Nanobody substitutions against a Burkholderiales HotDog domain protein

The target was an acyl-CoA thioesterase-like N-terminal HotDog domain-containing protein from Burkholderiales, possibly a single domain of it. Its site combined short helical stretches, strands and the loops between them. All structures and changes in binding were computed, and none was measured in the lab.

Target sequence: MSDSNYFTRMQRGLASAPAVAGLLGGVVRVADLVAGTLESDYIATRAFLNPAGQVQGGMLGAMLDDVTAMLVTATLADGEFCTTLNLNLSFLRPAQAGPLLGRARLERRGRNVCNVVGELRQDGQVVAIATAICMLVRPA

Starting nanobody (VHH), 114 residues: QVQLQESGGGLVQAGGSLRLSCAASGSIFSTSFVGWYRQAPGKQREFVAISKKEDGNDAGSVKGRFTISRDNAKNTVYLQMNSLEPEDTAVYYCNVRFNGLRYWGQGTQVTVSA

Predicted structure:
Amino acid sequence: MSDSNYFTRMQRGLASAPAVAGLLGGVVRVADLVAGTLESDYIATRAFLNPAGQVQGGMLGAMLDDVTAMLVTATLADGEFCTTLNLNLSFLRPAQAGPLLGRARLERRGRNVCNVVGELRQDGQVVAIATAICMLVRPA
Amino acid sequence: QVQLQESGGGLVQAGGSLRLSCAASGSIFSTSFVGWYRQAPGKQREFVAISKKEDGNDAGSVKGRFTISRDNAKNTVYLQMNSLEPEDTAVYYCNVRFNGLRYWGQGTQVTVSA
């Protein structure tokens, strides 16, 4: 019965993924809610490249926003959602078109706010990192 | 349910070429990432190439020797492999990402002899 939240239904193909997954190629690889972690795979296409032929930082930011928010979403009951209040990014290495691995870890879960960290890897190296602040929104 | 069928594998001498095909069932092809991965014995599955029609863009290649293309009328993606080397020997898998999920084909063996 704890398996019936939106995240679980999405993983079973019983609910639609967020539309941004179609743009980013996003697929959750594994979630460990006891450890407070989640991994997702992404694809950067040629449409994401800057003039130097490297993945634009904003597109890496979209992947990091997705993986951090997805971890929080995996912890939510139906009718709850989260919204990102802050996403701070650092870009460590250039990224190329192709697959990227996103990882998120829940640093703190308060009553109304979560602190989450994220990283993107390509070819075994960290290309970008993020800290995210997510507000939990509950109806009624 | 998404079903994927690879074909076109086989034995080829180094320097030769092969064209792999992957047919997808249903109408998901036009909005999906469709691509190729490979797995050599004792190694992890690795990315080869991917295509997404809506963006008109691809990602991946093996030193420029492999070209991905798609035929949406046939719901088929192709991997043209040129200048094959023994290191390209692997099982090649078709992969689709649709609606936040990932689907794999059964794989087709490519063997490149020295």

Numbering ran sequentially along each chain, not by an antibody scheme. In the starting model, the binder's F33 in CDR1 lay across target L23, L24, G25, I43 and T45. CDR2 reached target I43, R46, A47 and A97, while CDR3 met target Q11, A17, G25, V27, D41 and I43. Each trial was made on the running best and compared with it.

Trial 1 made T31→E in CDR1, which the model predicted would strengthen the interface. Neither threonine nor glutamate held a steady contact with the target, and the binder's R97 stopped resting against target G25, so the contacts did not explain the gain. E31 was carried forward.

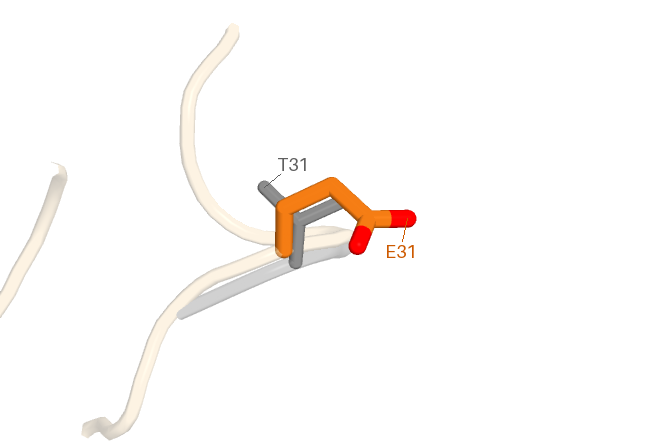
T31→E, with no target residue near enough to draw; close-ups show the old side chain in gray, the new in orange and target residues in blue. Each close-up shows one of several predicted models, with close polar atoms joined by dashes; some don't hold up in repeat predictions, and the text doesn't count them.

Trial 2 combined F33→L in CDR1 with L101→F in CDR3, and the variant was predicted to lower affinity. F33 had covered target G25, I43 and T45, whereas leucine reached only I43. F101 kept the contact with target Q11 and added G13. Elsewhere, the binder's F47 gained target G98 and its R102 lost close packing with target D41. Losing a broad, flat ring at 33 was a plausible cause, though neither substitution was tested alone. Both were dropped.

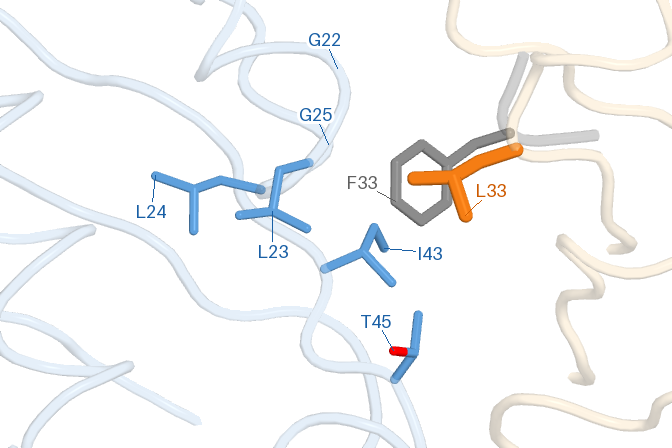
F33→L beside target L23, L24, G25, I43 and T45.

Trial 3 paired N99→Q and R102→F in CDR3, and the computed verdict was an impaired binder. N99 had hydrogen-bonded to the backbone of target A17, but the longer glutamine only brushed target S16 and A17. F102 still lay against target V27 and D41, but could not replace arginine's salt bridge to D41. Either polar loss could have mattered, and neither substitution was kept.

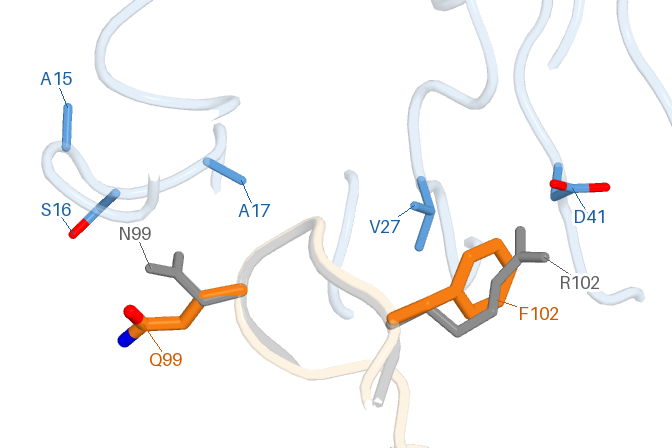
R102→F and N99→Q with target S16, A17, V27 and D41.

Trial 4 made N57→E in CDR2 and G100→T in CDR3, which the model said would greatly weaken the interface. The backbone of N57 had hydrogen-bonded to target R46, while E57 found no lasting contact. G100 had grazed target A17, G26, V27 and V28, and threonine settled against A17. A charge may have been unsuitable at 57, or a branched side chain may have constrained the loop at 100. The pair was discarded.

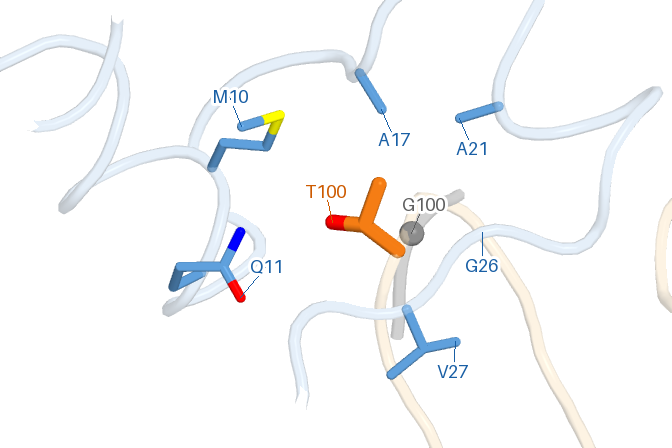
G100→T near target A17, G26 and V27.

Trial 5 introduced G56→K and N57→V in CDR2, a variant predicted to enhance affinity. K56 only skimmed target R46, where glycine had made no steady contact. V57 gave up the backbone bond to R46 and leaned on target A97, a natural partner for a small hydrophobic side chain. The binder's D55 gained packing and a hydrogen bond with target T45, plus a bond to the backbone of target R46, while its D58 and A59 lost target T45 and A97, respectively. The gain may have come from this reseating of the loop. Both substitutions joined the running best.

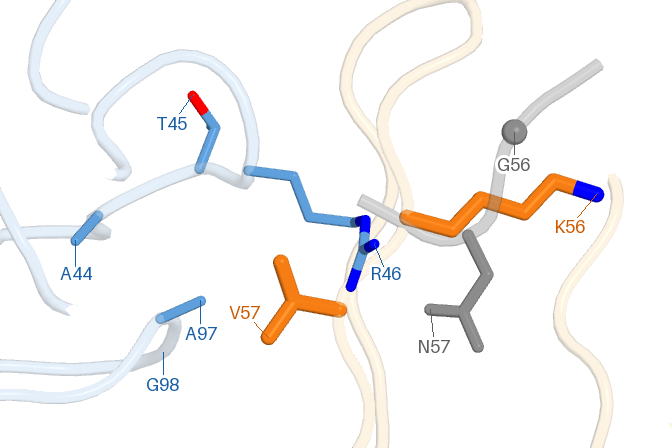
N57→V and G56→K near target T45, R46 and A97, with the old binder laid onto the new pose.

Trial 6 made L101→P in CDR3, and the predicted result was a severely impaired binder. Leucine had rested on target Q11, but proline made no steady contact, and the binder's N99 lost its bond to the backbone of target A17. Proline restricts the backbone and lacks an amide hydrogen, so it probably distorted the loop. L101 stayed.

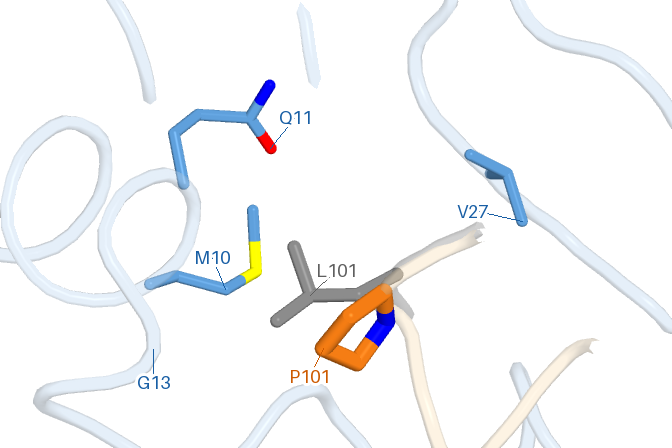
P101 in place of L101, near target M10, Q11 and G13.

Trial 7 made L101→M, which the model predicted would leave the interface about as strong. Methionine traded the contact with target Q11 for one with target G13. This suggested that a flexible hydrophobic side chain of similar size could serve without touching Q11 itself. The running best was unchanged.

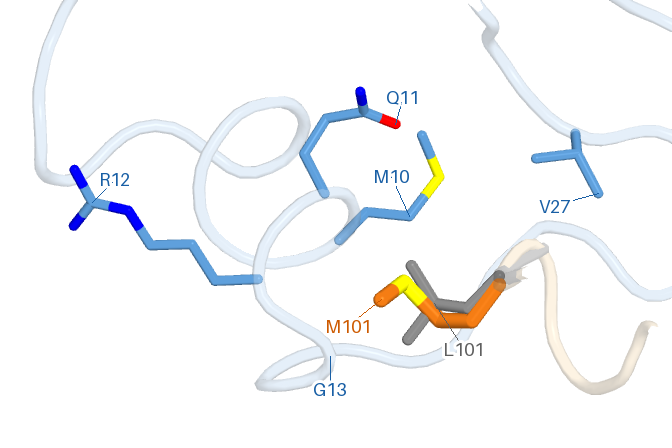
L101→M beside target Q11, R12 and G13.

Trial 8 combined R97→Q and L101→I in CDR3, and was computed to be affinity-lowering. Q97 retained arginine's hydrogen bond to the backbone of target G25 and its contact with target V27, but no longer reached target I43. I101 made only glancing contact with target M10, Q11, G13 and V27, where leucine had sat firmly on Q11. The binder's R102 also ceased to lie near the like-charged target R29. Looser packing by the β-branched isoleucine may have contributed, but the effects could not be separated. Neither substitution was kept.

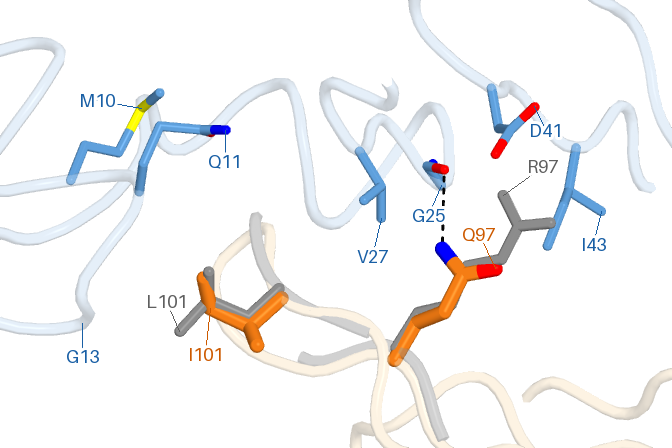
R97→Q and L101→I with target Q11, G25, V27 and I43.

Trial 9 made D55→Y in CDR2 and R97→Y in CDR3, and the modelled verdict was a much poorer binder. Y55 touched target T45 and A47 but lost aspartate's hydrogen bonds to T45 and to the backbone of target R46 and A47. Y97 bonded to the backbone of target A21 and G22 instead of G25, and lay against target G22, G25 and V27. The pose shifted, with the binder's I50 gaining target P99 and its K52 losing a backbone bond to target G22. The rings may have been too bulky for the earlier fit. Both were dropped.

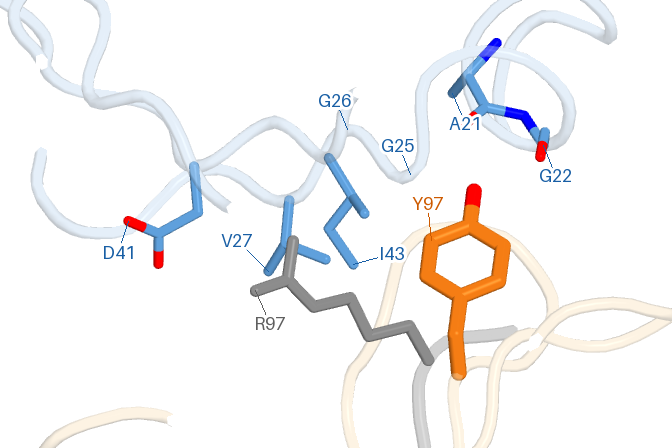
R97→Y among target A21, G22, G25 and V27.

Trial 10 paired I28→F in CDR1 with R97→I in CDR3, which the model said would strengthen the interface. Position 28 had no steady target contact before or after. I97 gave up the hydrogen bond to target G25 and the contact with target I43, and sat against target G25 and V27. The binder's R102 was again no longer close to target R29. A compact hydrophobic residue plausibly suited this nonpolar patch better than a long charged one, although an indirect effect of F28 could not be excluded. Both were carried forward.

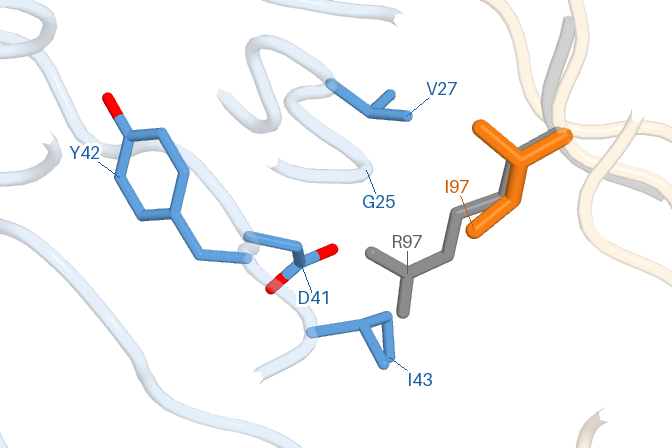
R97→I near target G25, V27 and I43.

Trial 11 made K52→Y and K53→Y in CDR2, a variant predicted to preserve affinity. Like lysine, Y52 hydrogen-bonded to the backbone of target G22, and it added a contact with target T45. Position 53 stayed clear of the target. The extra contact brought no evident benefit, and neither substitution was adopted.

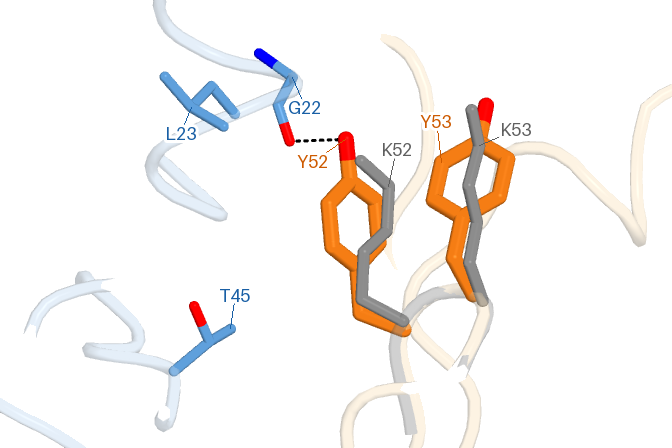
K52→Y and K53→Y with target G22, L23 and T45.

Trial 12 combined K52→Y with D58→Y in CDR2, and the computed verdict was an equivalent binder. Y52 again kept the bond to target G22 and touched target T45, while position 58 had no steady contact with either side chain. The binder's D55 lost its hydrogen bond to T45 without an evident net cost. The running best stood.

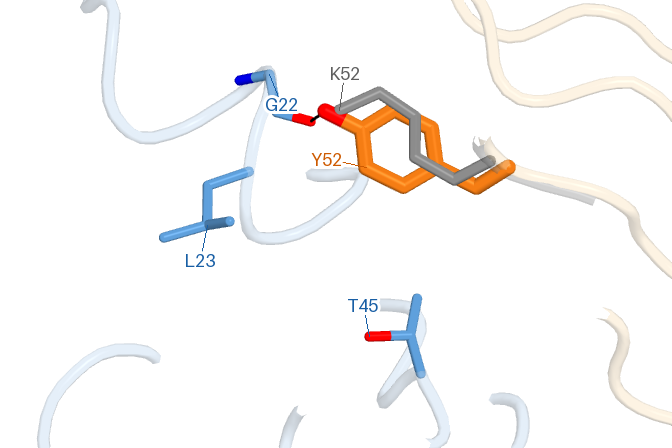
K52→Y next to target G22, L23 and T45.

Trial 13 made V34→A in CDR1 with K52→Y, which the model predicted would leave binding about the same. Position 34 did not engage the target in either form. Y52 lay against target T45 but this time lacked the bond to target G22, suggesting that the bond was dispensable here. Neither substitution was kept.

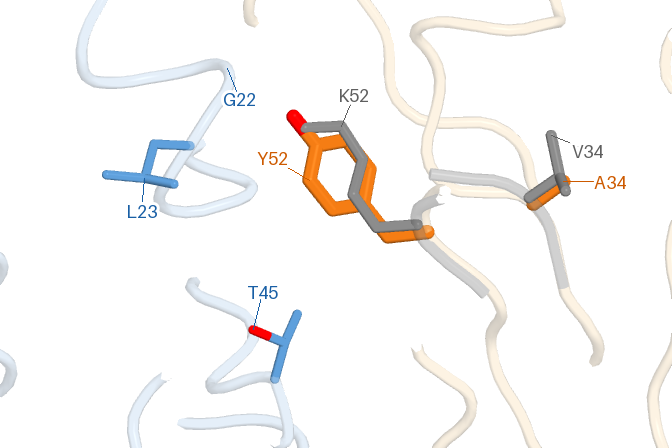
K52→Y and V34→A with target G22, L23 and T45.

Trial 14 paired D55→Q in CDR2 with G100→T in CDR3, and was predicted to lower affinity. Q55 preserved the bonds to the backbone of target R46 and A47, but lost the bond to target T45 and packed with A47 in place of R46. T100 once more replaced glycine's light contacts with packing against target A17. Since the T45 bond had vanished harmlessly in trial 12, and T100 had also featured in trial 4, suspicion fell on the threonine, though losing aspartate's charge could also have mattered. Both were dropped.

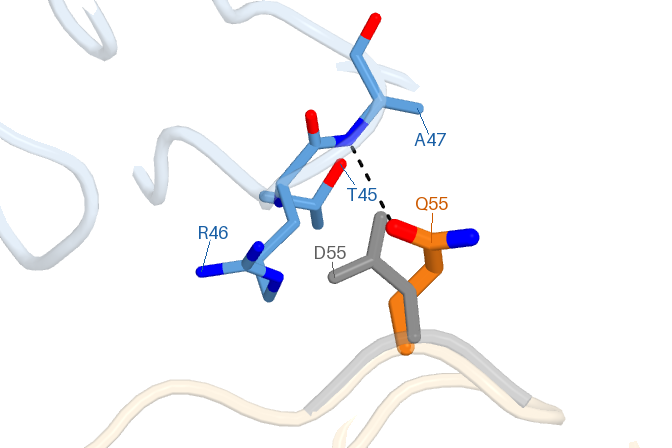
D55→Q beside target T45, R46 and A47.

Trial 15 made V34→A in CDR1 and E54→D in CDR2, and the predicted result was a comparable binder. Neither position held a steady target contact before or after, consistent with their tolerance of shorter side chains. The running best was retained.

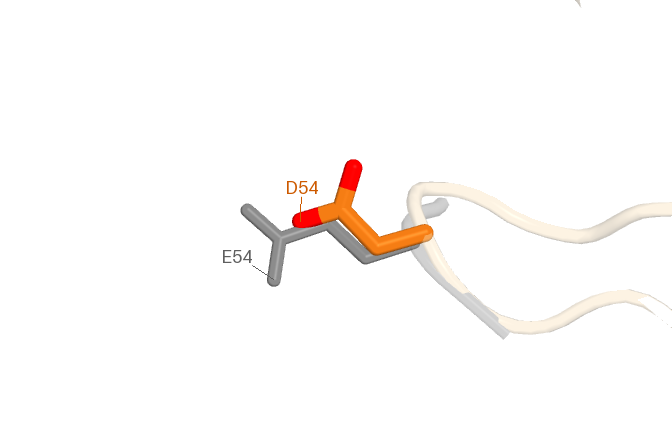
E54→D, with no target residue close enough to draw.

Trial 16 made K52→Y alone, which the model said would leave the interface's strength essentially intact. Tyrosine kept the bond to the backbone of target G22 and added the contact with target T45. In isolation, the ring thus offered no clear advantage, and K52 stayed.

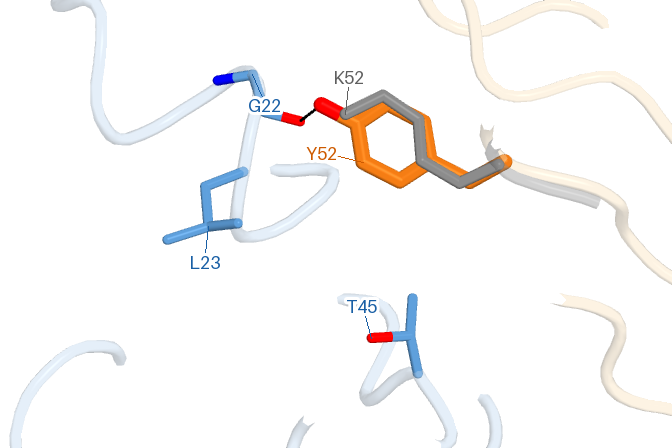
The single substitution K52→Y near target G22, L23 and T45.

Trial 17 combined K52→Y and E54→D, a variant computed to be affinity-preserving. Y52 bonded to target G22 and touched target T45 as before, and D54, like the glutamate, stayed off the target. Neither was carried forward.

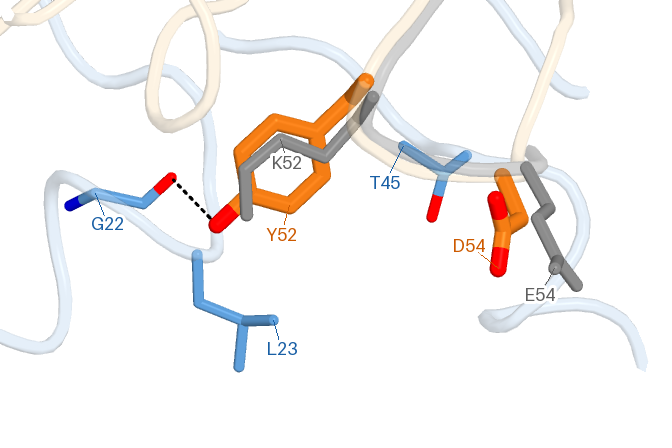
K52→Y and E54→D with target G22, L23 and T45.

Trial 18 made N99→D in CDR3, and the modelled verdict was an equivalent binder. Aspartate kept asparagine's contact with target S16 and its bond to the backbone of target A17, and added a hydrogen bond to S16. Set beside the glutamine of trial 3, this hinted that length mattered more than charge here. N99 was retained.

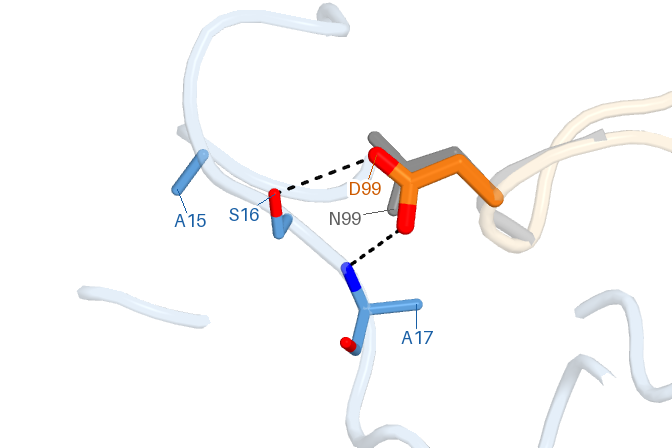
N99→D beside target A15, S16 and A17.

The overall best was the design from trial 10, carrying I28→F, T31→E, G56→K, N57→V and R97→I. It was predicted to bind far better than the start, and its interface was modelled with confidence.

Final sequence: QVQLQESGGGLVQAGGSLRLSCAASGSFFSESFVGWYRQAPGKQREFVAISKKEDKVDAGSVKGRFTISRDNAKNTVYLQMNSLEPEDTAVYYCNVIFNGLRYWGQGTQVTVSA

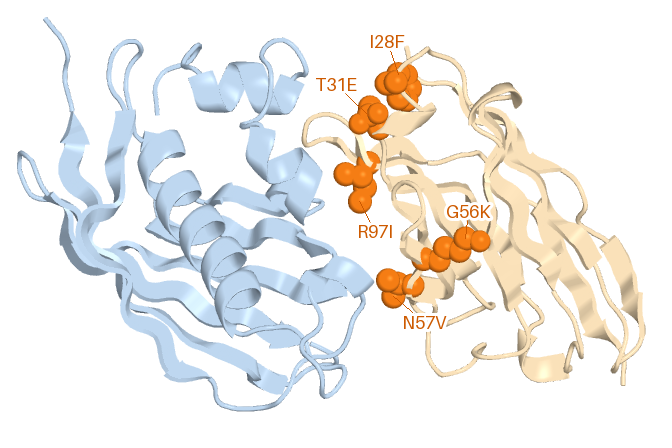
The whole final complex, with the target in pale blue, the binder in pale orange and side chains that differ from the start as orange spheres.

Overall, the predictions favored a hydrophobic center flanked by polar contacts. At the center, they favored the binder's aromatic F33 over target L24, G25, I43 and T45, with a compact hydrophobe at 97 against target G25 and V27. The binder's I50 and framework F47, never varied, rested on target I43 and P99. In CDR2, the preferred arrangement was aspartate at 55, bonding to target T45, R46 and A47, and valine at 57 against target T45 and A97. Position 52 accepted lysine or tyrosine. In CDR3, the predictions favored asparagine or aspartate at 99 for the backbone of target A17, glycine at 100, leucine or methionine at 101, and arginine at 102 for the salt bridge with target D41.

The clearest thing to avoid was proline at 101. On the less certain evidence of paired substitutions, the predictions also disfavored a smaller side chain at 33, tyrosine at 55 or 97, glutamate at 57, glutamine at 55, 97 or 99, threonine at 100, and losing the positive charge at 102.